Scientist: The surface this nanobody covers on its target, an acylphosphatase from Verrucomicrobiota, takes in a helix, the loop leading into it and a strand near the C-terminus.

The target is: MRSRILYYGRVQGVGFRWNVAEIVKNFQLTGLVQNLPNGSVEVVLEGTDAEIKKASVAIDRKMKRYWTNREMESRNGEAHFSDFSIERRNR

The starting binder is: QVQLQESGGGLVQAGGSLRLSCAASGRTENIEEMGWFRQAPGTEREFVAAIDTSGGSRYYADSVKGRFTISIDKAKNTVYLQMNSLKPEDTAVYYCAAIGKNPGGRNLVYWGQGTQVTVSS

Predicted complex (target, then binder):
Amino acid sequence: MRSRILYYGRVQGVGFRWNVAEIVKNFQLTGLVQNLPNGSVEVVLEGTDAEIKKASVAIDRKMKRYWTNREMESRNGEAHFSDFSIERRNR
Amino acid sequence: QVQLQESGGGLVQAGGSLRLSCAASGRTENIEEMGWFRQAPGTEREFVAAIDTSGGSRYYADSVKGRFTISIDKAKNTVYLQMNSLKPEDTAVYYCAAIGKNPGGRNLVYWGQGTQVTVSS
């Protein structure tokens, strides 16, 4: 399972990427977090449904003062990520 | 493998100033941003300021805009936080942080040990 989450609001320049990376360390997930040119933050989480759901809830709660809207898309498919970018580690 | 060493914390009267420093060492060539977070007792760690090491863009939390200035000496891989017009609510442990770009390698978040800033009223 791979989920792509777009966070909108006052989400860039507030430590969003750093907080996501710290949260994701607690889960068995790969993917990335990055700032997009349109002012949003993209979070991609790859792993089990259960781990993705737990991590996304933790991110939503930690950053609740900054985001006002989010969009989420999920798909099954081949693994694309070997680590999580911000704190990616080889397996 | 980046190490961060903070300095400059201390006790200061309200309205006063402090300057924090954070020196990065190790594999510093991939550091994209450096910044400061703070944590007061009983609170979550909060963003204070960050600077883009390549372009000089600076970001500030609303609570410190106009009072704090972040700067960088790229030759020394050292970031500074000039804190002016300090208030008791600025009392916290201040942590230096660094993050690298992901151009096909790892992006890592590195944290310093923290330096205490105490602002008395």

What holds them together?

Colleague: Nothing here is measured in a lab; the structures and the effect of every edit are computed predictions. Numbering runs sequentially along each chain, with no antibody scheme. The binder's Phe37, Ala50, Ile99 and Val109 gather around the target's Trp18, while its CDR3 lies against the strand at Ile86. The binder's Glu33, Glu44 and Asp62 form salt bridges with the target's Arg17, Lys62 and Arg10, respectively.

Scientist: Each round edits the running best and is compared with it. Does the M34V variant, in CDR1, gain or lose affinity?

Colleague: Neither; predicted affinity is about the same, and the edit is not kept. The binder's Met34 has no stable contact, and the shorter valine only grazes the target's Trp18.

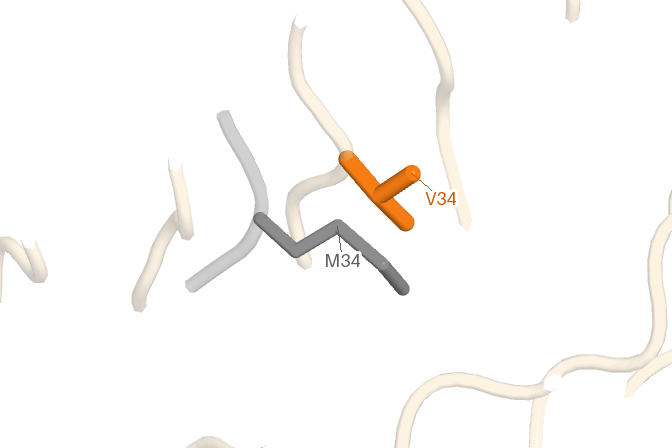
M34V, with no target residue near enough to draw; close-ups show the old side chain in gray, the new one in orange and target residues in blue. Each close-up shows one of several predicted models, with close polar atoms joined by dashes; some don't hold up in repeat predictions, and the text doesn't count them.

Scientist: Is N102S, in CDR3, deleterious to binding?

Colleague: No, it is predicted to be neutral. Neither asparagine nor serine engages the target steadily here. The binder's Arg106 picks up contacts with the target's Phe81 and Ser85, to no evident benefit, so the starting design stays.

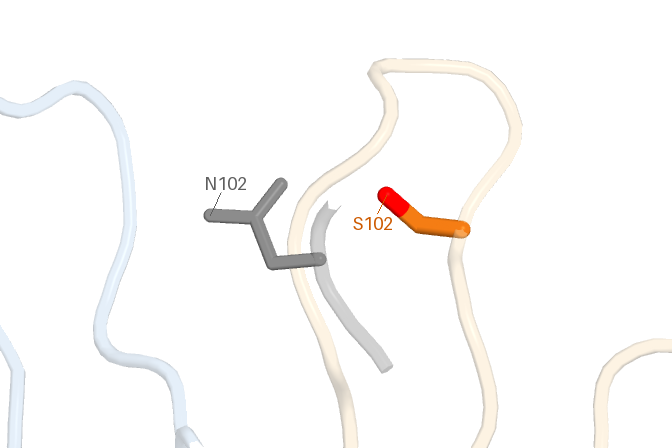
N102S, with the old binder laid onto the new pose and no target residue near enough to draw.

Scientist: Does the E33S variant, in CDR1, hold on more tightly?

Colleague: Seemingly not; its predicted grip loosens, and it is dropped. The binder's Glu33 pairs with the target's Arg17, and with serine there the complex has no reliable pose. A short, uncharged side chain presumably cannot replace that salt bridge.

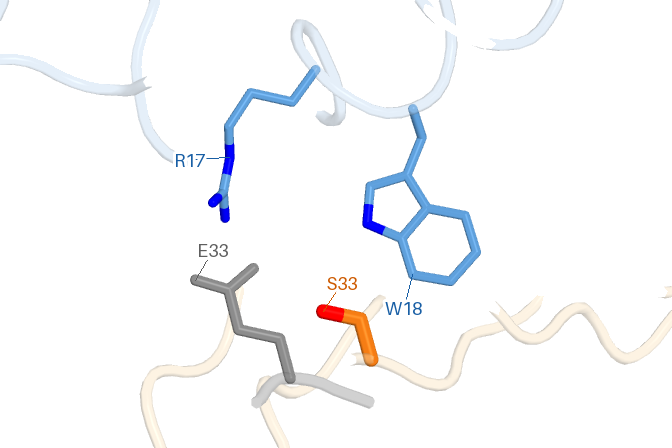
E33S beside the target's Arg17 and Trp18.

Scientist: With L108Q, in CDR3, is binding tightened or loosened?

Colleague: Tightened, by the look of the prediction, and this becomes the running best. Leucine makes no lasting contact, and glutamine just brushes the target's Ile86, but the binder's neighbouring Asn107 gains a hydrogen bond to the target's Glu87. The benefit may be indirect, through how the loop sits against the strand.

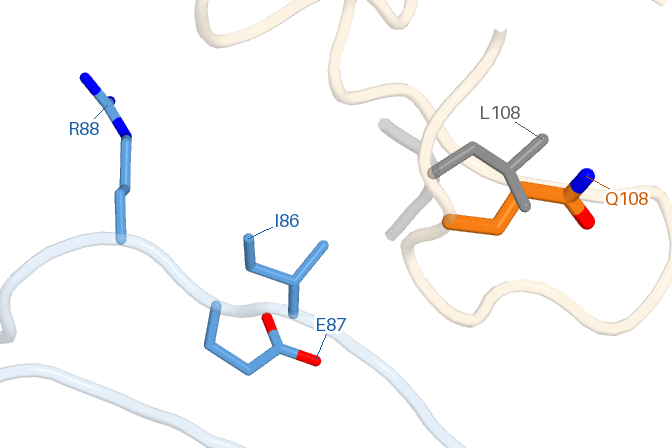
L108Q beside the target's Ile86, Glu87 and Arg88.

Scientist: Rate G104R, also in CDR3: helps, hurts, or neutral?

Colleague: It helps predicted binding and joins L108Q in the running best. Glycine has no steady contact, whereas arginine lightly touches the target's Ser82. A positive charge might suit the area around the target's Asp83, but no salt bridge appears from this position, so that is a guess.

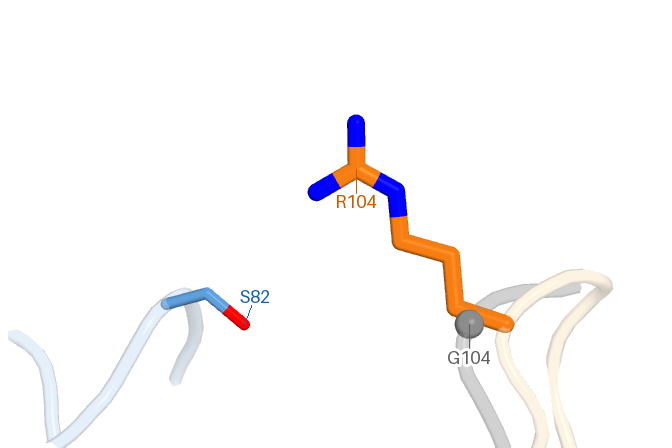
G104R beside the target's Ser82.

Scientist: In the model, do E33W in CDR1 and A97G and I99S in CDR3 together tighten or loosen the complex?

Colleague: They loosen the modelled complex greatly, and none is kept. All three original residues lie against the target's Trp18, with Glu33 also bridging to its Arg17 and Ile99 reaching its Ile86. The variant has no dependable pose. Losing a charge pair and hydrophobic cover at once is a plausible cause, but this round cannot divide the blame.

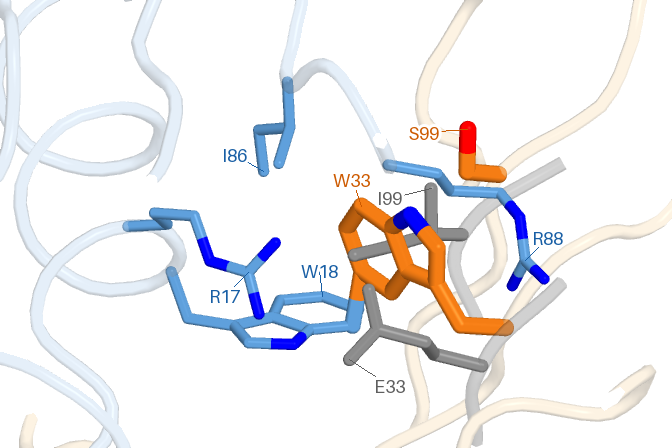
E33W and I99S with the target's Arg17, Trp18, Ile86 and Arg88.

Scientist: Does the R104Y variant gain or lose affinity?

Colleague: It loses predicted affinity, so arginine stays. Tyrosine gives up the light touch on the target's Ser82. The binder's Asn107 also loses its backbone-to-backbone hydrogen bond and close contact with the target's Ile86, and the binder's Trp111 no longer rests against the target's Glu22. That suggests a shift extending beyond the edited site.

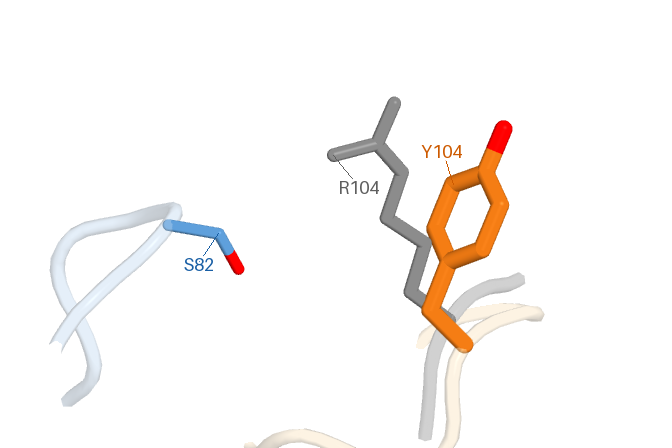
R104Y beside the target's Ser82.

Scientist: Is the combination of M34L, R104S and Q108G deleterious?

Colleague: Yes, it is predicted to be deleterious, and is set aside. Leucine grazes the target's Trp18 much as methionine does, serine skims its Asp83 in place of Ser82, and glycine still brushes its Ile86. Such faint contacts explain little, though the set does remove both residues that earlier rounds brought in.

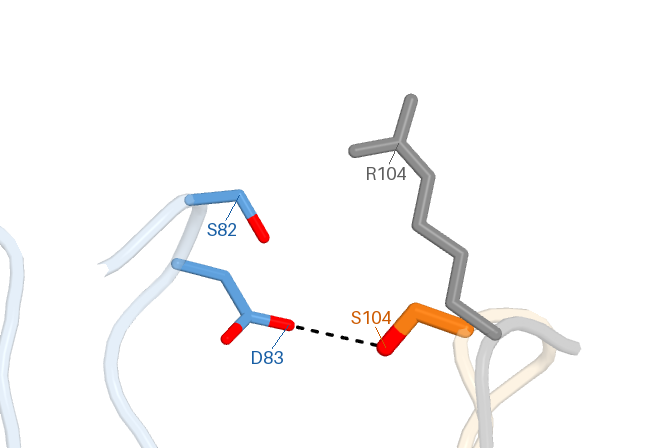
R104S with the target's Ser82 and Asp83.

Scientist: Does a variant with M34I, R106P and Q108K hold on more tightly?

Colleague: Seemingly not; the modelled grip loosens, and the running best stands. In CDR3, proline keeps Arg106's contact with the target's Asp83 and Ser85 but cannot form its salt bridge to Asp83. Ile34 and Lys108 make no stable contact. The backbone bond from the binder's Asn107 to the target's Ile86 goes too, as does Trp111's close fit against the target's Glu22. The lost charge pair is one suspect among several.

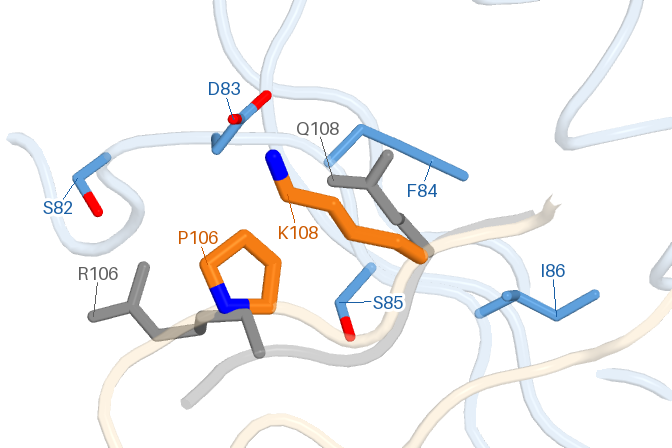
R106P and Q108K along the target's Ser82, Asp83, Phe84, Ser85 and Ile86.

Scientist: With V109A, in CDR3, is binding tightened or loosened?

Colleague: Loosened, going by the prediction, so valine stays. It nestles against both Trp18 and Ile86 of the target, whereas alanine only just reaches Ile86. The binder's Ala50 also loses contact with Trp18. Alanine is probably too small to fill the hydrophobic space between helix and strand.

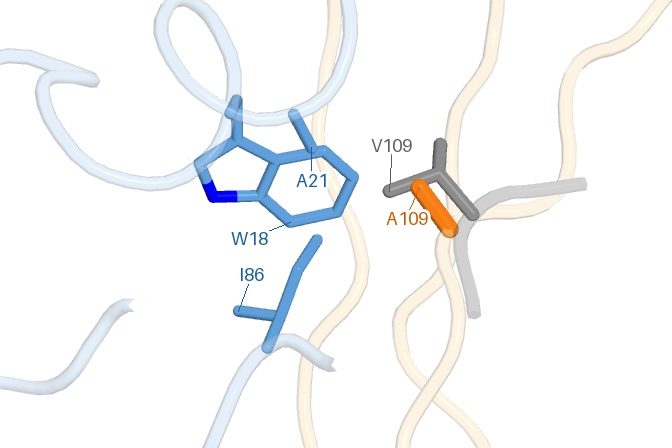
V109A with the target's Trp18, Ala21 and Ile86.

Scientist: Rate Q108G on its own: helps, hurts, or neutral?

Colleague: It hurts predicted binding and is discarded. Both residues only skim the target's Ile86. Elsewhere, the binder's Glu44 settles against the target's Lys62, while the binder's Ala50 comes away from the target's Trp18. Glycine may make the loop too flexible here, though that would not explain why glutamine also beats leucine.

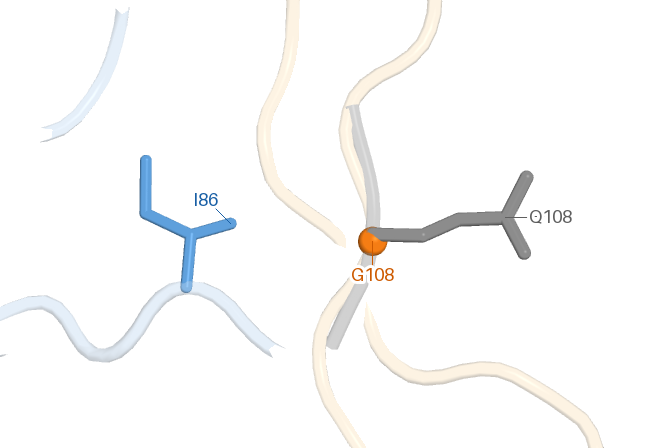
Q108G beside the target's Ile86.

Scientist: In the model, does A98G, near the start of CDR3, tighten or loosen the complex?

Colleague: It loosens the modelled complex, so alanine is retained. Either residue has only marginal contact with the target's Trp18, but the binder's Asn107 loses its hydrogen bond to the target's Glu87. The methyl group may help brace the base of the loop.

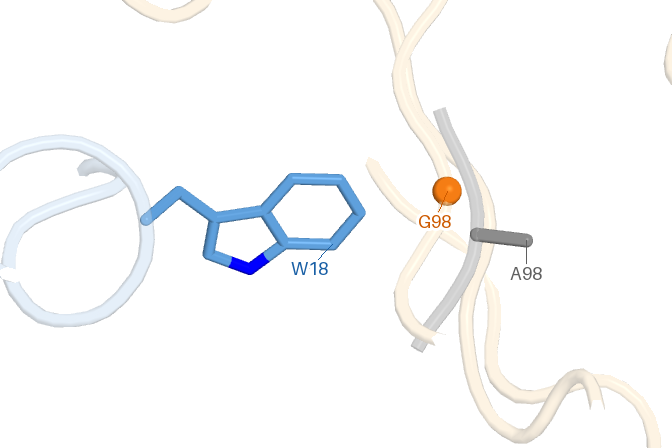
A98G beside the target's Trp18.

Scientist: Take Y59R in CDR2 with R104K and N107L in CDR3. Does that variant gain or lose affinity?

Colleague: It loses a great deal of predicted affinity, and nothing carries forward. Arg59 sits against the target's Gly13 as tyrosine does, and Lys104 grazes its Ser82 and Asp83. Leu107 keeps the backbone bond to the target's Ile86 and lies against Ile86, Glu87 and Arg88, but lacks asparagine's side-chain hydrogen bonds. The binder's Ala50 also leaves the target's Trp18. A greasy side chain beside charged residues may fit poorly, but no single edit can be blamed.

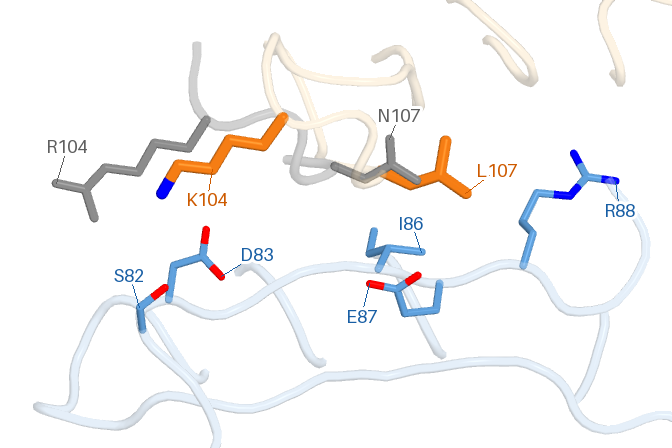
N107L and R104K with the target's Ser82, Asp83, Ile86, Glu87 and Arg88.

Scientist: Is I99L deleterious to binding?

Colleague: Yes, severely so in the prediction, and isoleucine stays. Leucine still contacts the target's Trp18 and Ile86, yet the binder's Asn107 loses both its backbone bond to Ile86 and its hydrogen bond to Glu87. These side chains are the same size but branch differently, so I infer that shape here governs how CDR3 meets the strand.

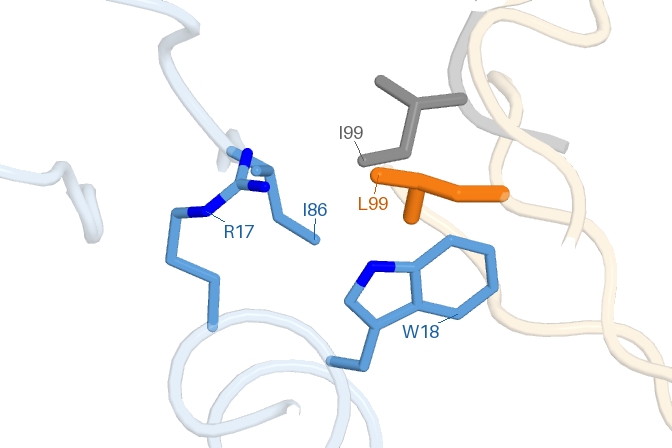
I99L with the target's Arg17, Trp18 and Ile86.

Scientist: Does the variant with E33W alone hold on more tightly?

Colleague: No; its predicted grip is far looser, and it is rejected. Glutamate bridges to the target's Arg17 and rests against its Trp18, while tryptophan leaves no trustworthy pose. This edit alone could account for the earlier failure alongside A97G and I99S. With both a small and a bulky neutral replacement faring badly, the negative charge looks important.

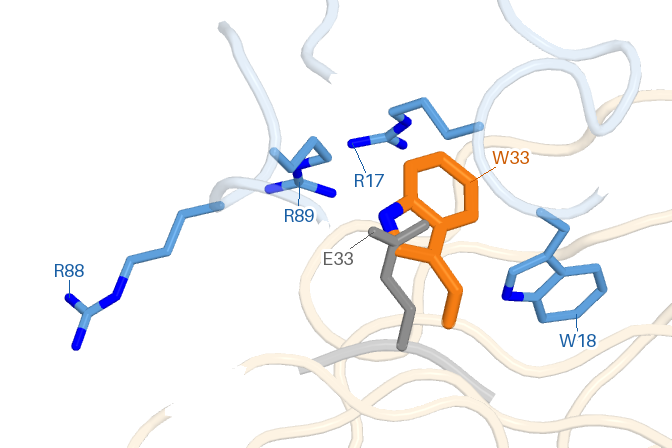
E33W with the target's Arg17, Trp18, Arg88 and Arg89.

Scientist: With D52K in CDR2, plus N107G and V109I in CDR3, is binding tightened or loosened?

Colleague: Tightened, as modelled, and all three enter the running best. Ile109 keeps valine's contacts with the target's Trp18 and Ile86 and may fill the space better. Gly107 bonds to the target's Ile86 and Glu87 through its backbone alone. The binder's Tyr59 gains hydrogen bonds to the target's Arg17 and Trp18. Yet Lys52 replaces aspartate's salt bridge to the target's Arg88 with two positive charges close together, which is normally unfavourable. The gain belongs to the set and could hide a cost.

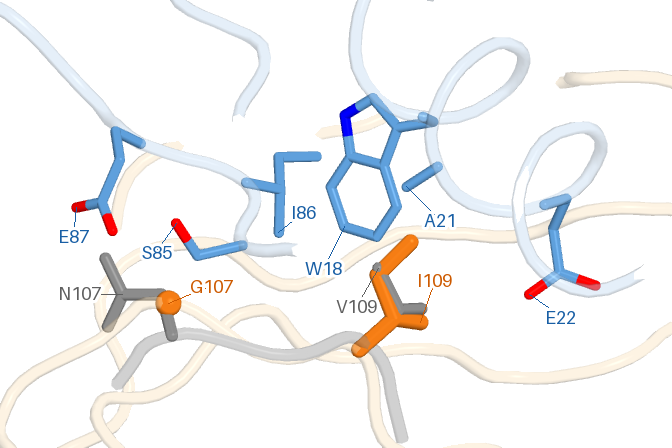
N107G and V109I with the target's Trp18, Ala21, Glu22, Ser85, Ile86 and Glu87.

Scientist: Rate K52R, I99V and G107S together: helps, hurts, or neutral?

Colleague: They hurt predicted binding badly and are not kept. Arg52 now lies against the target's Arg88, still like charge with like. Val99 keeps the contacts with the target's Trp18 and Ile86, and Ser107 keeps both backbone bonds. Charge repulsion or the smaller side chain at 99 could contribute, but the contacts don't settle it.

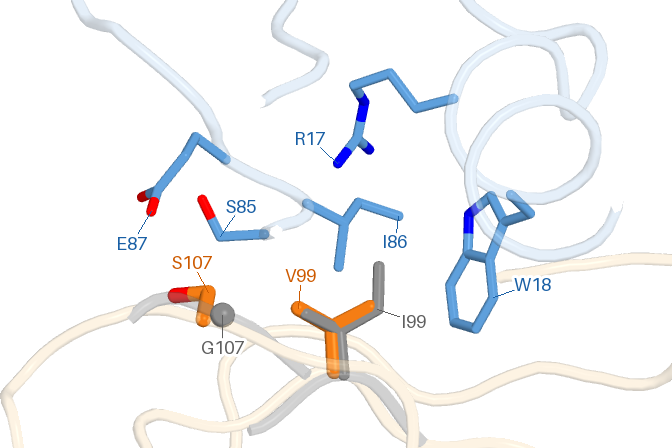
G107S and I99V with the target's Arg17, Trp18, Ser85, Ile86 and Glu87.

Scientist: Which design comes out best overall?

Colleague: The one carrying D52K, G104R, N107G, L108Q and V109I. It is predicted to bind far better than the starting design, though confidence in its interface is only moderate.

Its sequence is: QVQLQESGGGLVQAGGSLRLSCAASGRTENIEEMGWFRQAPGTEREFVAAIKTSGGSRYYADSVKGRFTISIDKAKNTVYLQMNSLKPEDTAVYYCAAIGKNPRGRGQIYWGQGTQVTVSS

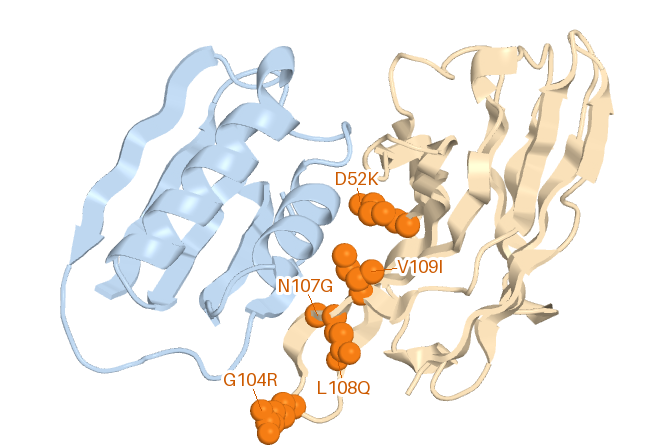
The whole final complex, with the target in pale blue, the binder in pale orange and side chains that differ from the start as orange spheres.

Scientist: So what does this target want from a binder?

Colleague: The predictions favor close-fitting hydrophobic cover over the target's Trp18 and Ile86. On the binder, that means isoleucine at 99 and valine or isoleucine at 109, with Phe37, Ala50 and Ala97 also around Trp18. They favor glutamate at binder position 33, facing the target's Arg17, and a CDR3 whose backbone at 107 bonds to the target's strand. Glycine can supply that bond, though the bond alone guarantees nothing. The binder's Gln108, Arg104 and Ala98 are preferred despite little direct contact, perhaps because they position the loop.

Around the edge, the best model pairs the binder's Glu44, Asp62 and Arg106 with the target's Lys62, Arg10 and Asp83, and has hydrogen bonds from the binder's Tyr59 and Trp111. None of those is tested alone, and neither is Lys52, so its like-charge contact is no rule to copy. The predictions argue against a neutral residue at binder position 33, leucine at 99, alanine at 109, tyrosine at 104, and glycine at 98 or 108.